A glutamate on one of the target's helices marks this binding site, offering a negative charge beside a tyrosine and a stretch of small and nonpolar side chains. The target is the Ner winged helix-turn-helix DNA-binding domain-containing protein, and the binder is a 118-residue nanobody.

Target sequence: MSEQDQDWSPSRVVGEIKIRGGNLRALSRSSGLQADTLRNALYRHCPKYERIIAEYLQVSVETIWPSRYSIQAK

Starting nanobody: EVQLVESGGGLVQAGGSLRLSCAASGFEVWFLRQGWYRQAPGKQRVVVASIAGGGTPKYPDSVKGRFTISRDNAKNTVYLQMNSLKPEDTAVYYCAKIDGLSLEVDHWGQGTQVTVSS

Modelled complex:
Amino acid sequence: MSEQDQDWSPSRVVGEIKIRGGNLRALSRSSGLQADTLRNALYRHCPKYERIIAEYLQVSVETIWPSRYSIQAK
Amino acid sequence: EVQLVESGGGLVQAGGSLRLSCAASGFEVWFLRQGWYRQAPGKQRVVVASIAGGGTPKYPDSVKGRFTISRDNAKNTVYLQMNSLKPEDTAVYYCAKIDGLSLEVDHWGQGTQVTVSS
């Protein structure tokens, strides 16, 4: 089913970071976190970590993970 | 230890150009947002350019088309190219590191004076 195909896959998020010359582990360390900490946002809702990734990419959290930030979830 | 060292300021006539440099150490400029801010006498410090870790620049309308932020990852340095300078651009210019978690400035450089004479 395609209702959640708007959420970027973990591999798409990693790939978009790599296209810009970064990598997820280095971004995590540069943000003051352990190297594997940002990876948690790929698999579960972690608002603080999601904002770090979104800021790096300059894509909104709602664009990357629409299922996590749906308006009905208010 | 995070350090930011600005250079390239000076006196220039209106219509002229300057290029500011911000040499960074203690972090990699290509992972976190950096900004250029300025503070005119008696005014608050305001953003004039920023670049996201992924490379996307942003500018306020007051400098759009005249100022360009860029970076050289090999030198760990961020630049501000300022063209078509006006007397209103006279200020101390500061390089800033934006914290990746809070998205607020967590380090400032010491500043470099830019004076634009008419």

All structures and binding effects here are computed, and only experiments could confirm them. Residues are numbered sequentially along each chain, without an antibody numbering scheme.

The nanobody starts with all three binding loops on the target. In CDR1, R33 forms a salt bridge with that glutamate, target E55, while F31 lies against a helix. CDR2 meets target Y56 and Q58, and CDR3 rests on target K48, I52 and E55. Each mutant is made from the best design so far.

## Mutant 1: L32G

Binder L32, in CDR1, only grazes target S30 and S31. Swapping it for glycine diminishes predicted binding. The mutant has no reliable placement on the target. So little contact can hardly explain the loss, but leucine may support the loop's shape, which flexible glycine would loosen.

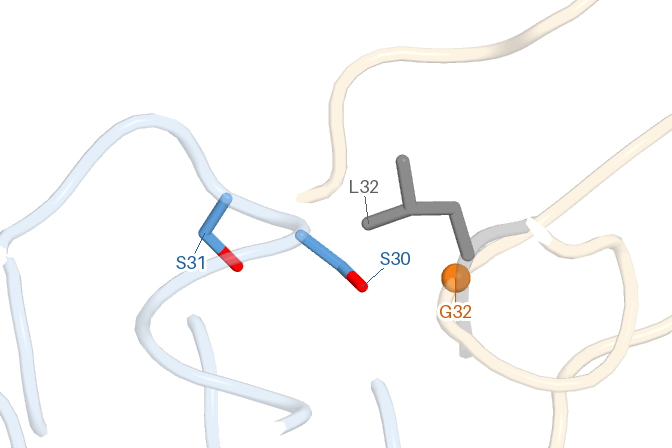
L32G laid onto the earlier design's pose, with the old side chain gray, the new residue orange and target S30 and S31 blue. Here and below, any dashes link polar atoms that lie close in one sampled model; the text counts only contacts that most of the models share.

## Mutant 2: T56V

Binder T56, in CDR2, rests against target Q58, and valine replaces its hydroxyl with a methyl group. The swap has a roughly neutral influence on computed binding. Valine keeps the same contact, suggesting that the hydroxyl contributes little. T56 stays.

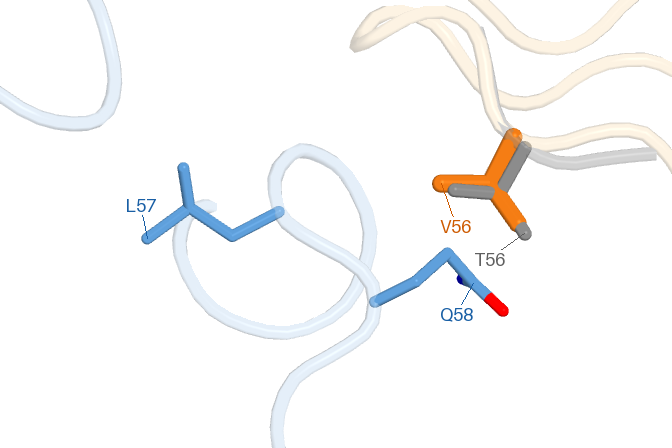
T56V beside target L57 and Q58.

## Mutant 3: G54L

Binder G54, also in CDR2, makes a main-chain hydrogen bond to the backbone of target Y56. If G54L is tested, it is expected to come out behind the best design so far. No dependable bound structure emerges. Glycine probably allows a close approach or a backbone turn that leucine hinders, and it is retained.

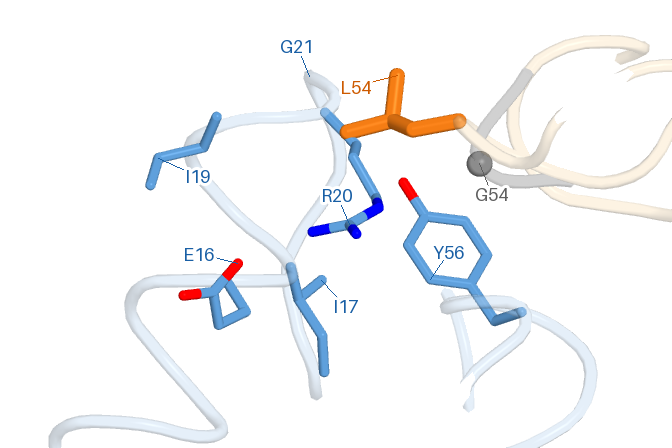
G54L laid onto the earlier design's pose, near target I17, R20, G21 and Y56.

## Mutant 4: F31Y

Binder F31 lays its ring against target A26, L27 and S30. With F31Y in place, predicted binding rises. Tyrosine keeps those contacts and also reaches target G22, in the adjoining loop. The added hydroxyl plausibly suits a spot where a nonpolar surface meets exposed backbone. F31Y is carried forward.

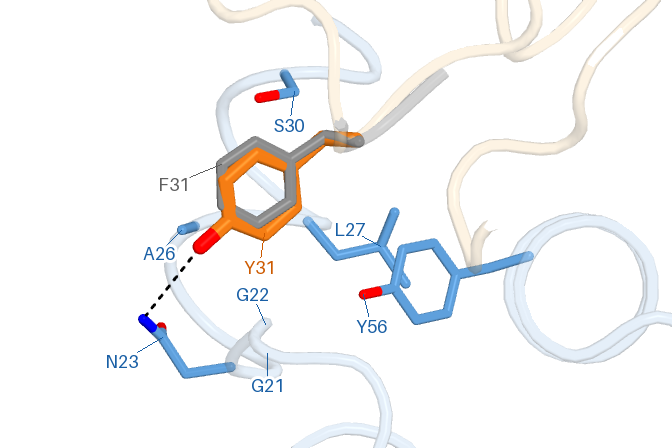
F31Y among target G22, N23, A26, L27 and S30.

## Mutant 5: G53F

Binder G53, in CDR2, just brushes target Y56. The G53F variant is predicted to engage the target far less strongly than the best design so far. Its position on the target becomes uncertain. A likely reason is that the loop runs too close to the target to accommodate a ring.

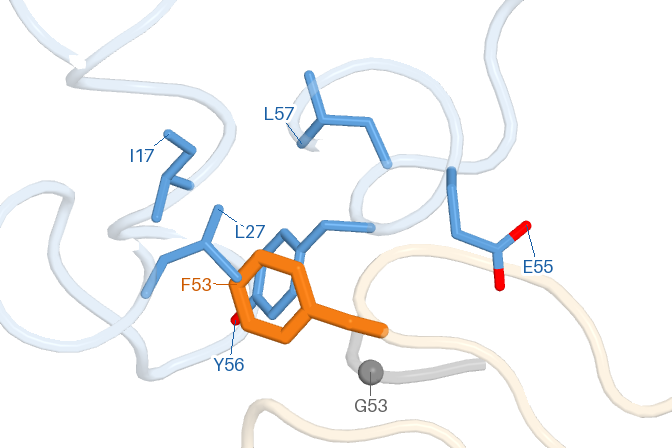
G53F laid onto the earlier design's pose, near target I17, L27, E55, Y56 and L57.

## Mutant 6: A52S

The methyl group of binder A52, in CDR2, sits against target Q58. In the serine mutant, computed binding is diminished. No bound arrangement can be trusted, so the cause is unclear. The hydroxyl may give up water in a snug space without finding a hydrogen-bond partner. Alanine stays.

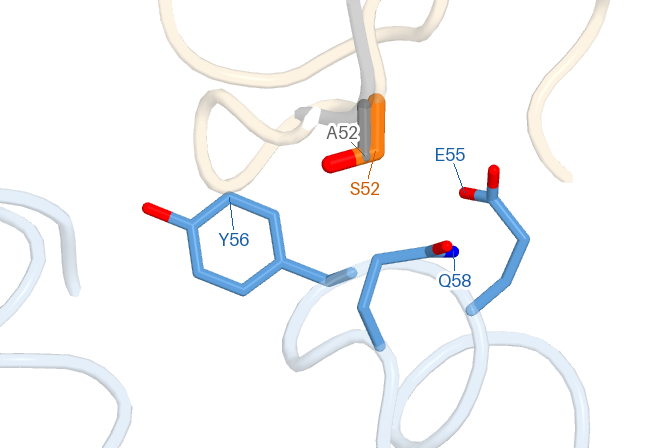
A52S beside target E55, Y56 and Q58.

## Mutant 7: G100P

Binder G100, in CDR3, makes only glancing contact with target I52. Proline at this position strongly favors binding in the prediction. It lightly touches target S31 and E55, too little to explain so large a gain. Because its ring restricts the backbone, proline may hold CDR3 in a shape ready to bind. G100P joins F31Y in the best design so far.

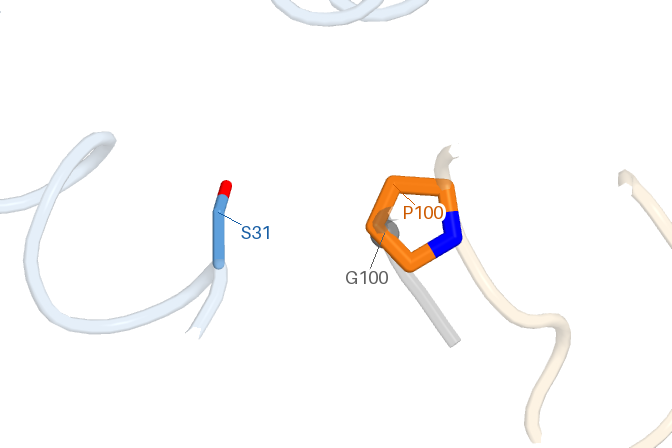
G100P next to target S31.

## Mutant 8: W30I

Binder W30, in CDR1, lies against target G21 and forms a hydrogen bond with its backbone. In a test, W30I is expected to finish ahead of the best design so far. Isoleucine still covers G21 but loses the bond, and another hydrogen bond, from binder K58 to target Q58, also disappears. These contacts do not explain the gain, though a smaller side chain may settle more easily against the target loop. W30I is kept.

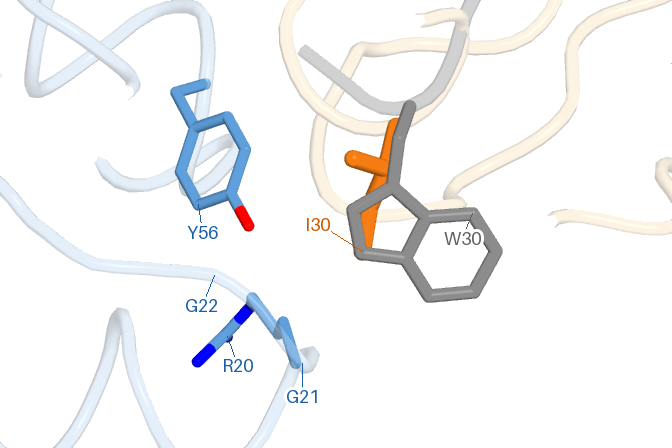
W30I near target R20, G21, G22 and Y56.

## Mutant 9: G53I

This swap puts a branched side chain on binder G53, which skims target Y56. With G53I in place, modelled binding falls sharply. Isoleucine presses on target E55 and Y56, and its backbone forms a hydrogen bond to E55, while binder Y31 gains contact with Y56.

The rest of CDR2 changes partners, however. Binder A52 moves from target Q58 to E55, binder T56 leaves Q58, and the backbone bond of binder G54 switches from target Y56 to E55. The added bulk appears to push the loop out of register, at a cost the new contacts do not repay.

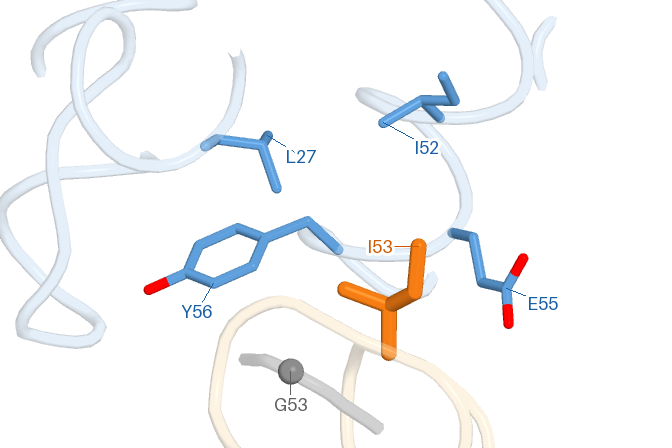
G53I among target L27, I52, E55 and Y56.

## Mutant 10: Y31W

In the best design so far, binder Y31 touches target G22, A26, L27 and S30, and it now also forms a hydrogen bond to the backbone of target N23. The Y31W variant is computed to engage the target much less strongly. Tryptophan covers the same residues but lacks the bond. Since phenylalanine also trails tyrosine, the site seems to prefer a single ring tipped with a hydroxyl. Y31 remains.

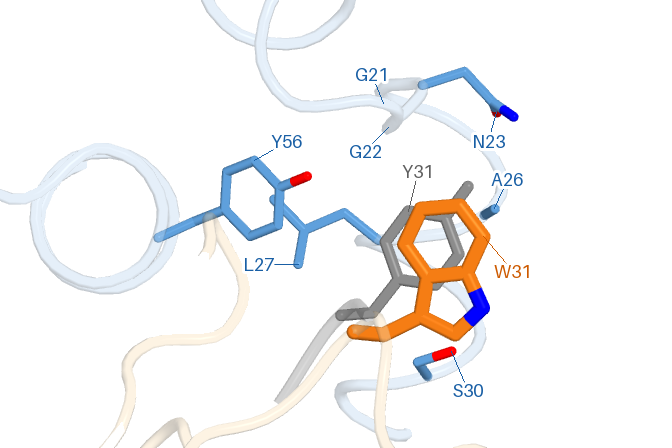
Y31W among target G22, N23, A26, L27 and S30.

## Mutant 11: I30M

Binder I30 rests on target G21. Swapping it for methionine enhances predicted binding. The partner is still G21, so the contacts alone give no reason. Methionine is unbranched and flexible, and may mould itself to the target backbone better than isoleucine or tryptophan. M30 is carried forward with Y31 and P100.

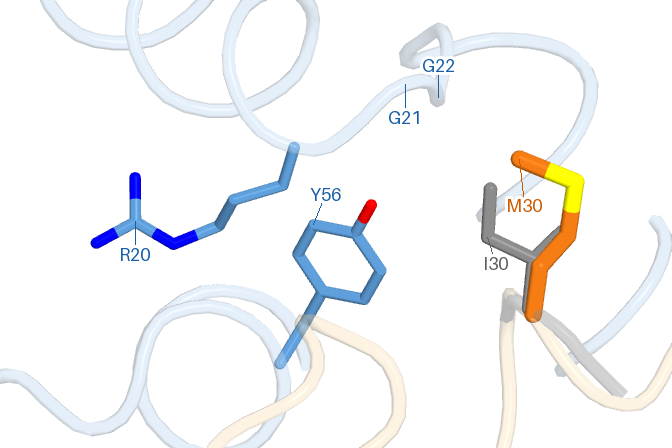
I30M near target R20, G21, G22 and Y56.

## Mutant 12: L101I

Binder L101, in CDR3, leans on target K48 and I52. Its isomer isoleucine has essentially no influence on modelled binding. Both contacts persist, so the surface offered by I52 and, presumably, the hydrocarbon stem of K48 seems indifferent to where the side chain branches. Leucine stays.

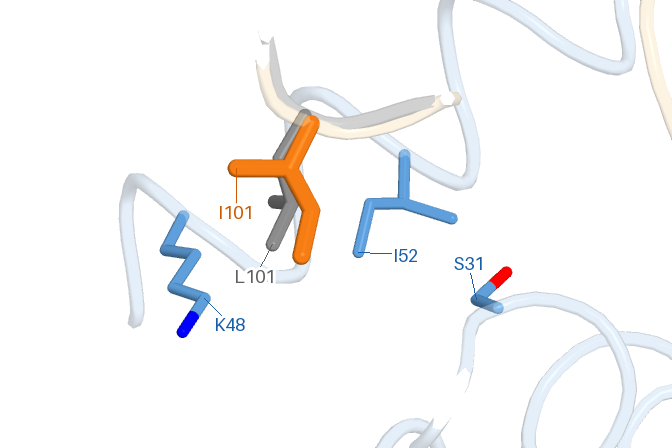
L101I beside target S31, K48 and I52.

## Mutant 13: M30L

Binder M30 covers target G21, and leucine offers a similar volume in a branched shape. If tested, M30L is expected to trail the best design so far. Leucine also contacts G21, as every residue tried here does. With both leucine and isoleucine behind methionine, reach or flexibility probably matters beyond nonpolar character alone.

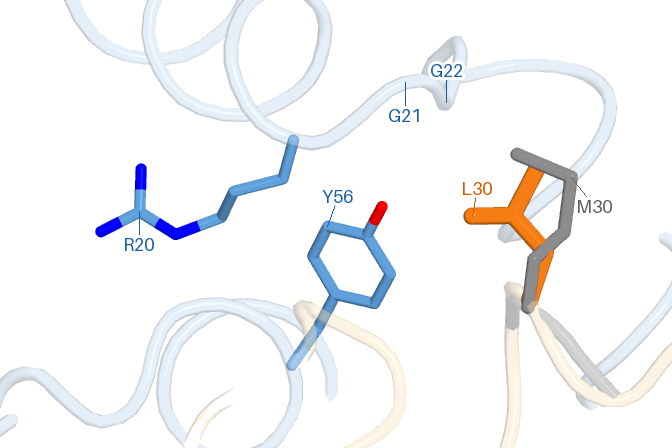
M30L near target R20, G21, G22 and Y56.

## Mutant 14: G53R

Binder G53, in faint contact with target Y56, is swapped for long, positively charged arginine. With G53R in place, predicted binding drops steeply. The mutant settles into no reliable complex. Although target E55 is nearby, any attraction to it is apparently outweighed by the difficulty of fitting a side chain here.

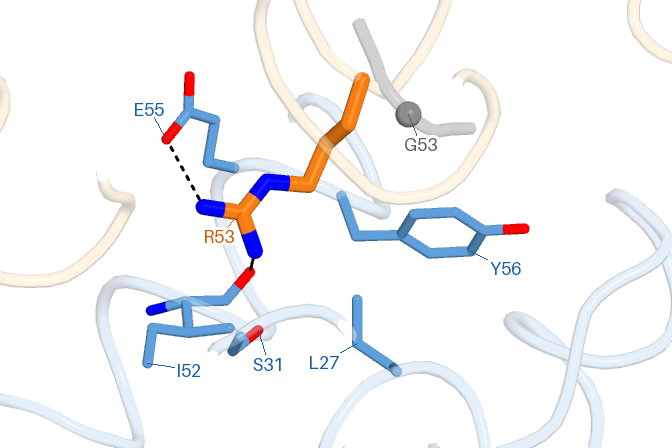
G53R laid onto the earlier design's pose, near target L27, S31, I52, E55 and Y56.

## Mutant 15: L101V

Valine shortens binder L101, which lies against target K48 and I52. The L101V variant is predicted to engage the target about as strongly as the best design so far. It still reaches both residues, supporting the view that this patch accepts various aliphatic shapes. The swap is not carried forward.

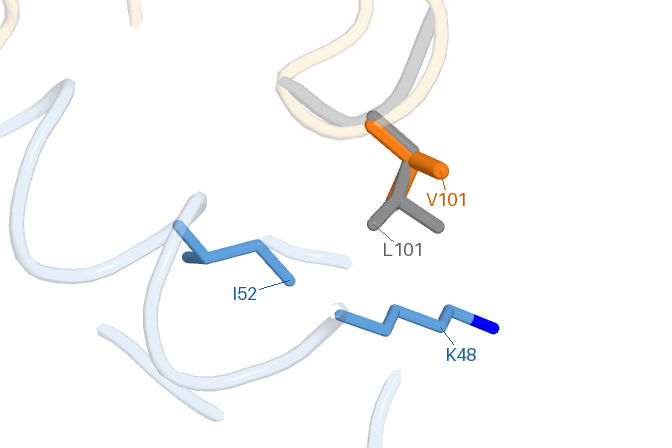
L101V beside target K48 and I52.

## Mutant 16: G53V

Binder G53, at the fringe of target Y56, receives the compact, branched side chain of valine. Computed binding is diminished. Valine lies against target E55 and Y56, but the nanobody shifts. Binder F27 and the backbone of binder E28 meet target S30, and binder M30 reaches target Y56.

In exchange, binder R33 and A52 lose their hold on target Q58, and binder G54 loses its backbone bond to Y56. Valine costs less than phenylalanine, isoleucine or arginine, which fits a position where crowding grows with size. Glycine stays.

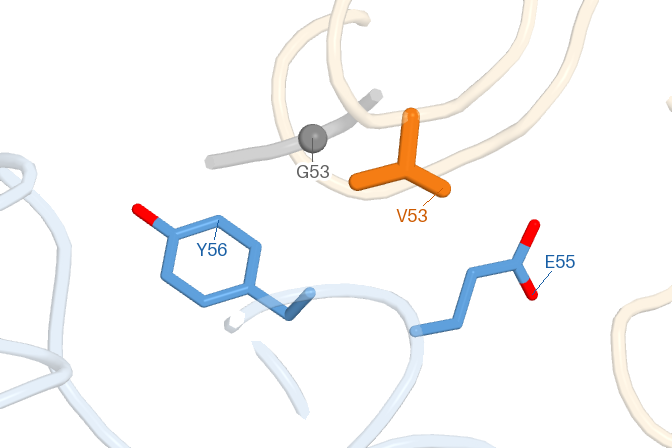
G53V beside target E55 and Y56.

## What the target wants from a binder

The best design overall is mutant 11, which differs from the start by W30M/F31Y/G100P. It is predicted to bind far better than the starting nanobody, and its interface is modelled with confidence.

Final sequence: EVQLVESGGGLVQAGGSLRLSCAASGFEVMYLRQGWYRQAPGKQRVVVASIAGGGTPKYPDSVKGRFTISRDNAKNTVYLQMNSLKPEDTAVYYCAKIDPLSLEVDHWGQGTQVTVSS

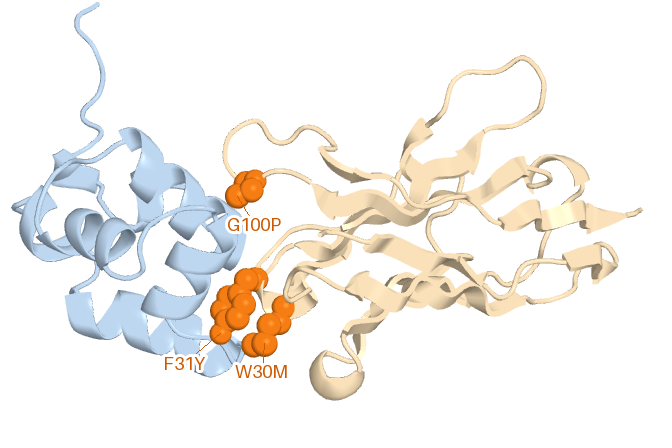
The whole final complex, with the target pale blue, the binder pale orange and the side chains that differ from the start as orange spheres.

In CDR1, the predictions favor flexible methionine at position 30 against target G21, and tyrosine at 31, which covers target G22, A26, L27 and S30 and bonds to the backbone of N23. Binder R33 pairs with target E55 and bonds to Q58, while L103 in CDR3 also rests on E55. Neither binder residue is varied, so their importance is inferred from structure alone.

In CDR2, the predictions favor small residues: alanine at 52 against target Q58, and glycines at 53 and 54, which appear to let the backbone pair with target Y56. Binder position 56 accepts threonine or valine. In CDR3, they favor proline at 100, which sits against target S31 in the final complex, and leucine, isoleucine or valine at 101.

The swaps most strongly disfavored in the predictions are a large side chain at binder position 53 and tryptophan at 31. Valine at 53, leucine at 54, serine at 52 and glycine at 32 are also best avoided, as is added bulk that gains contacts by pulling CDR2 away from target Y56 and Q58.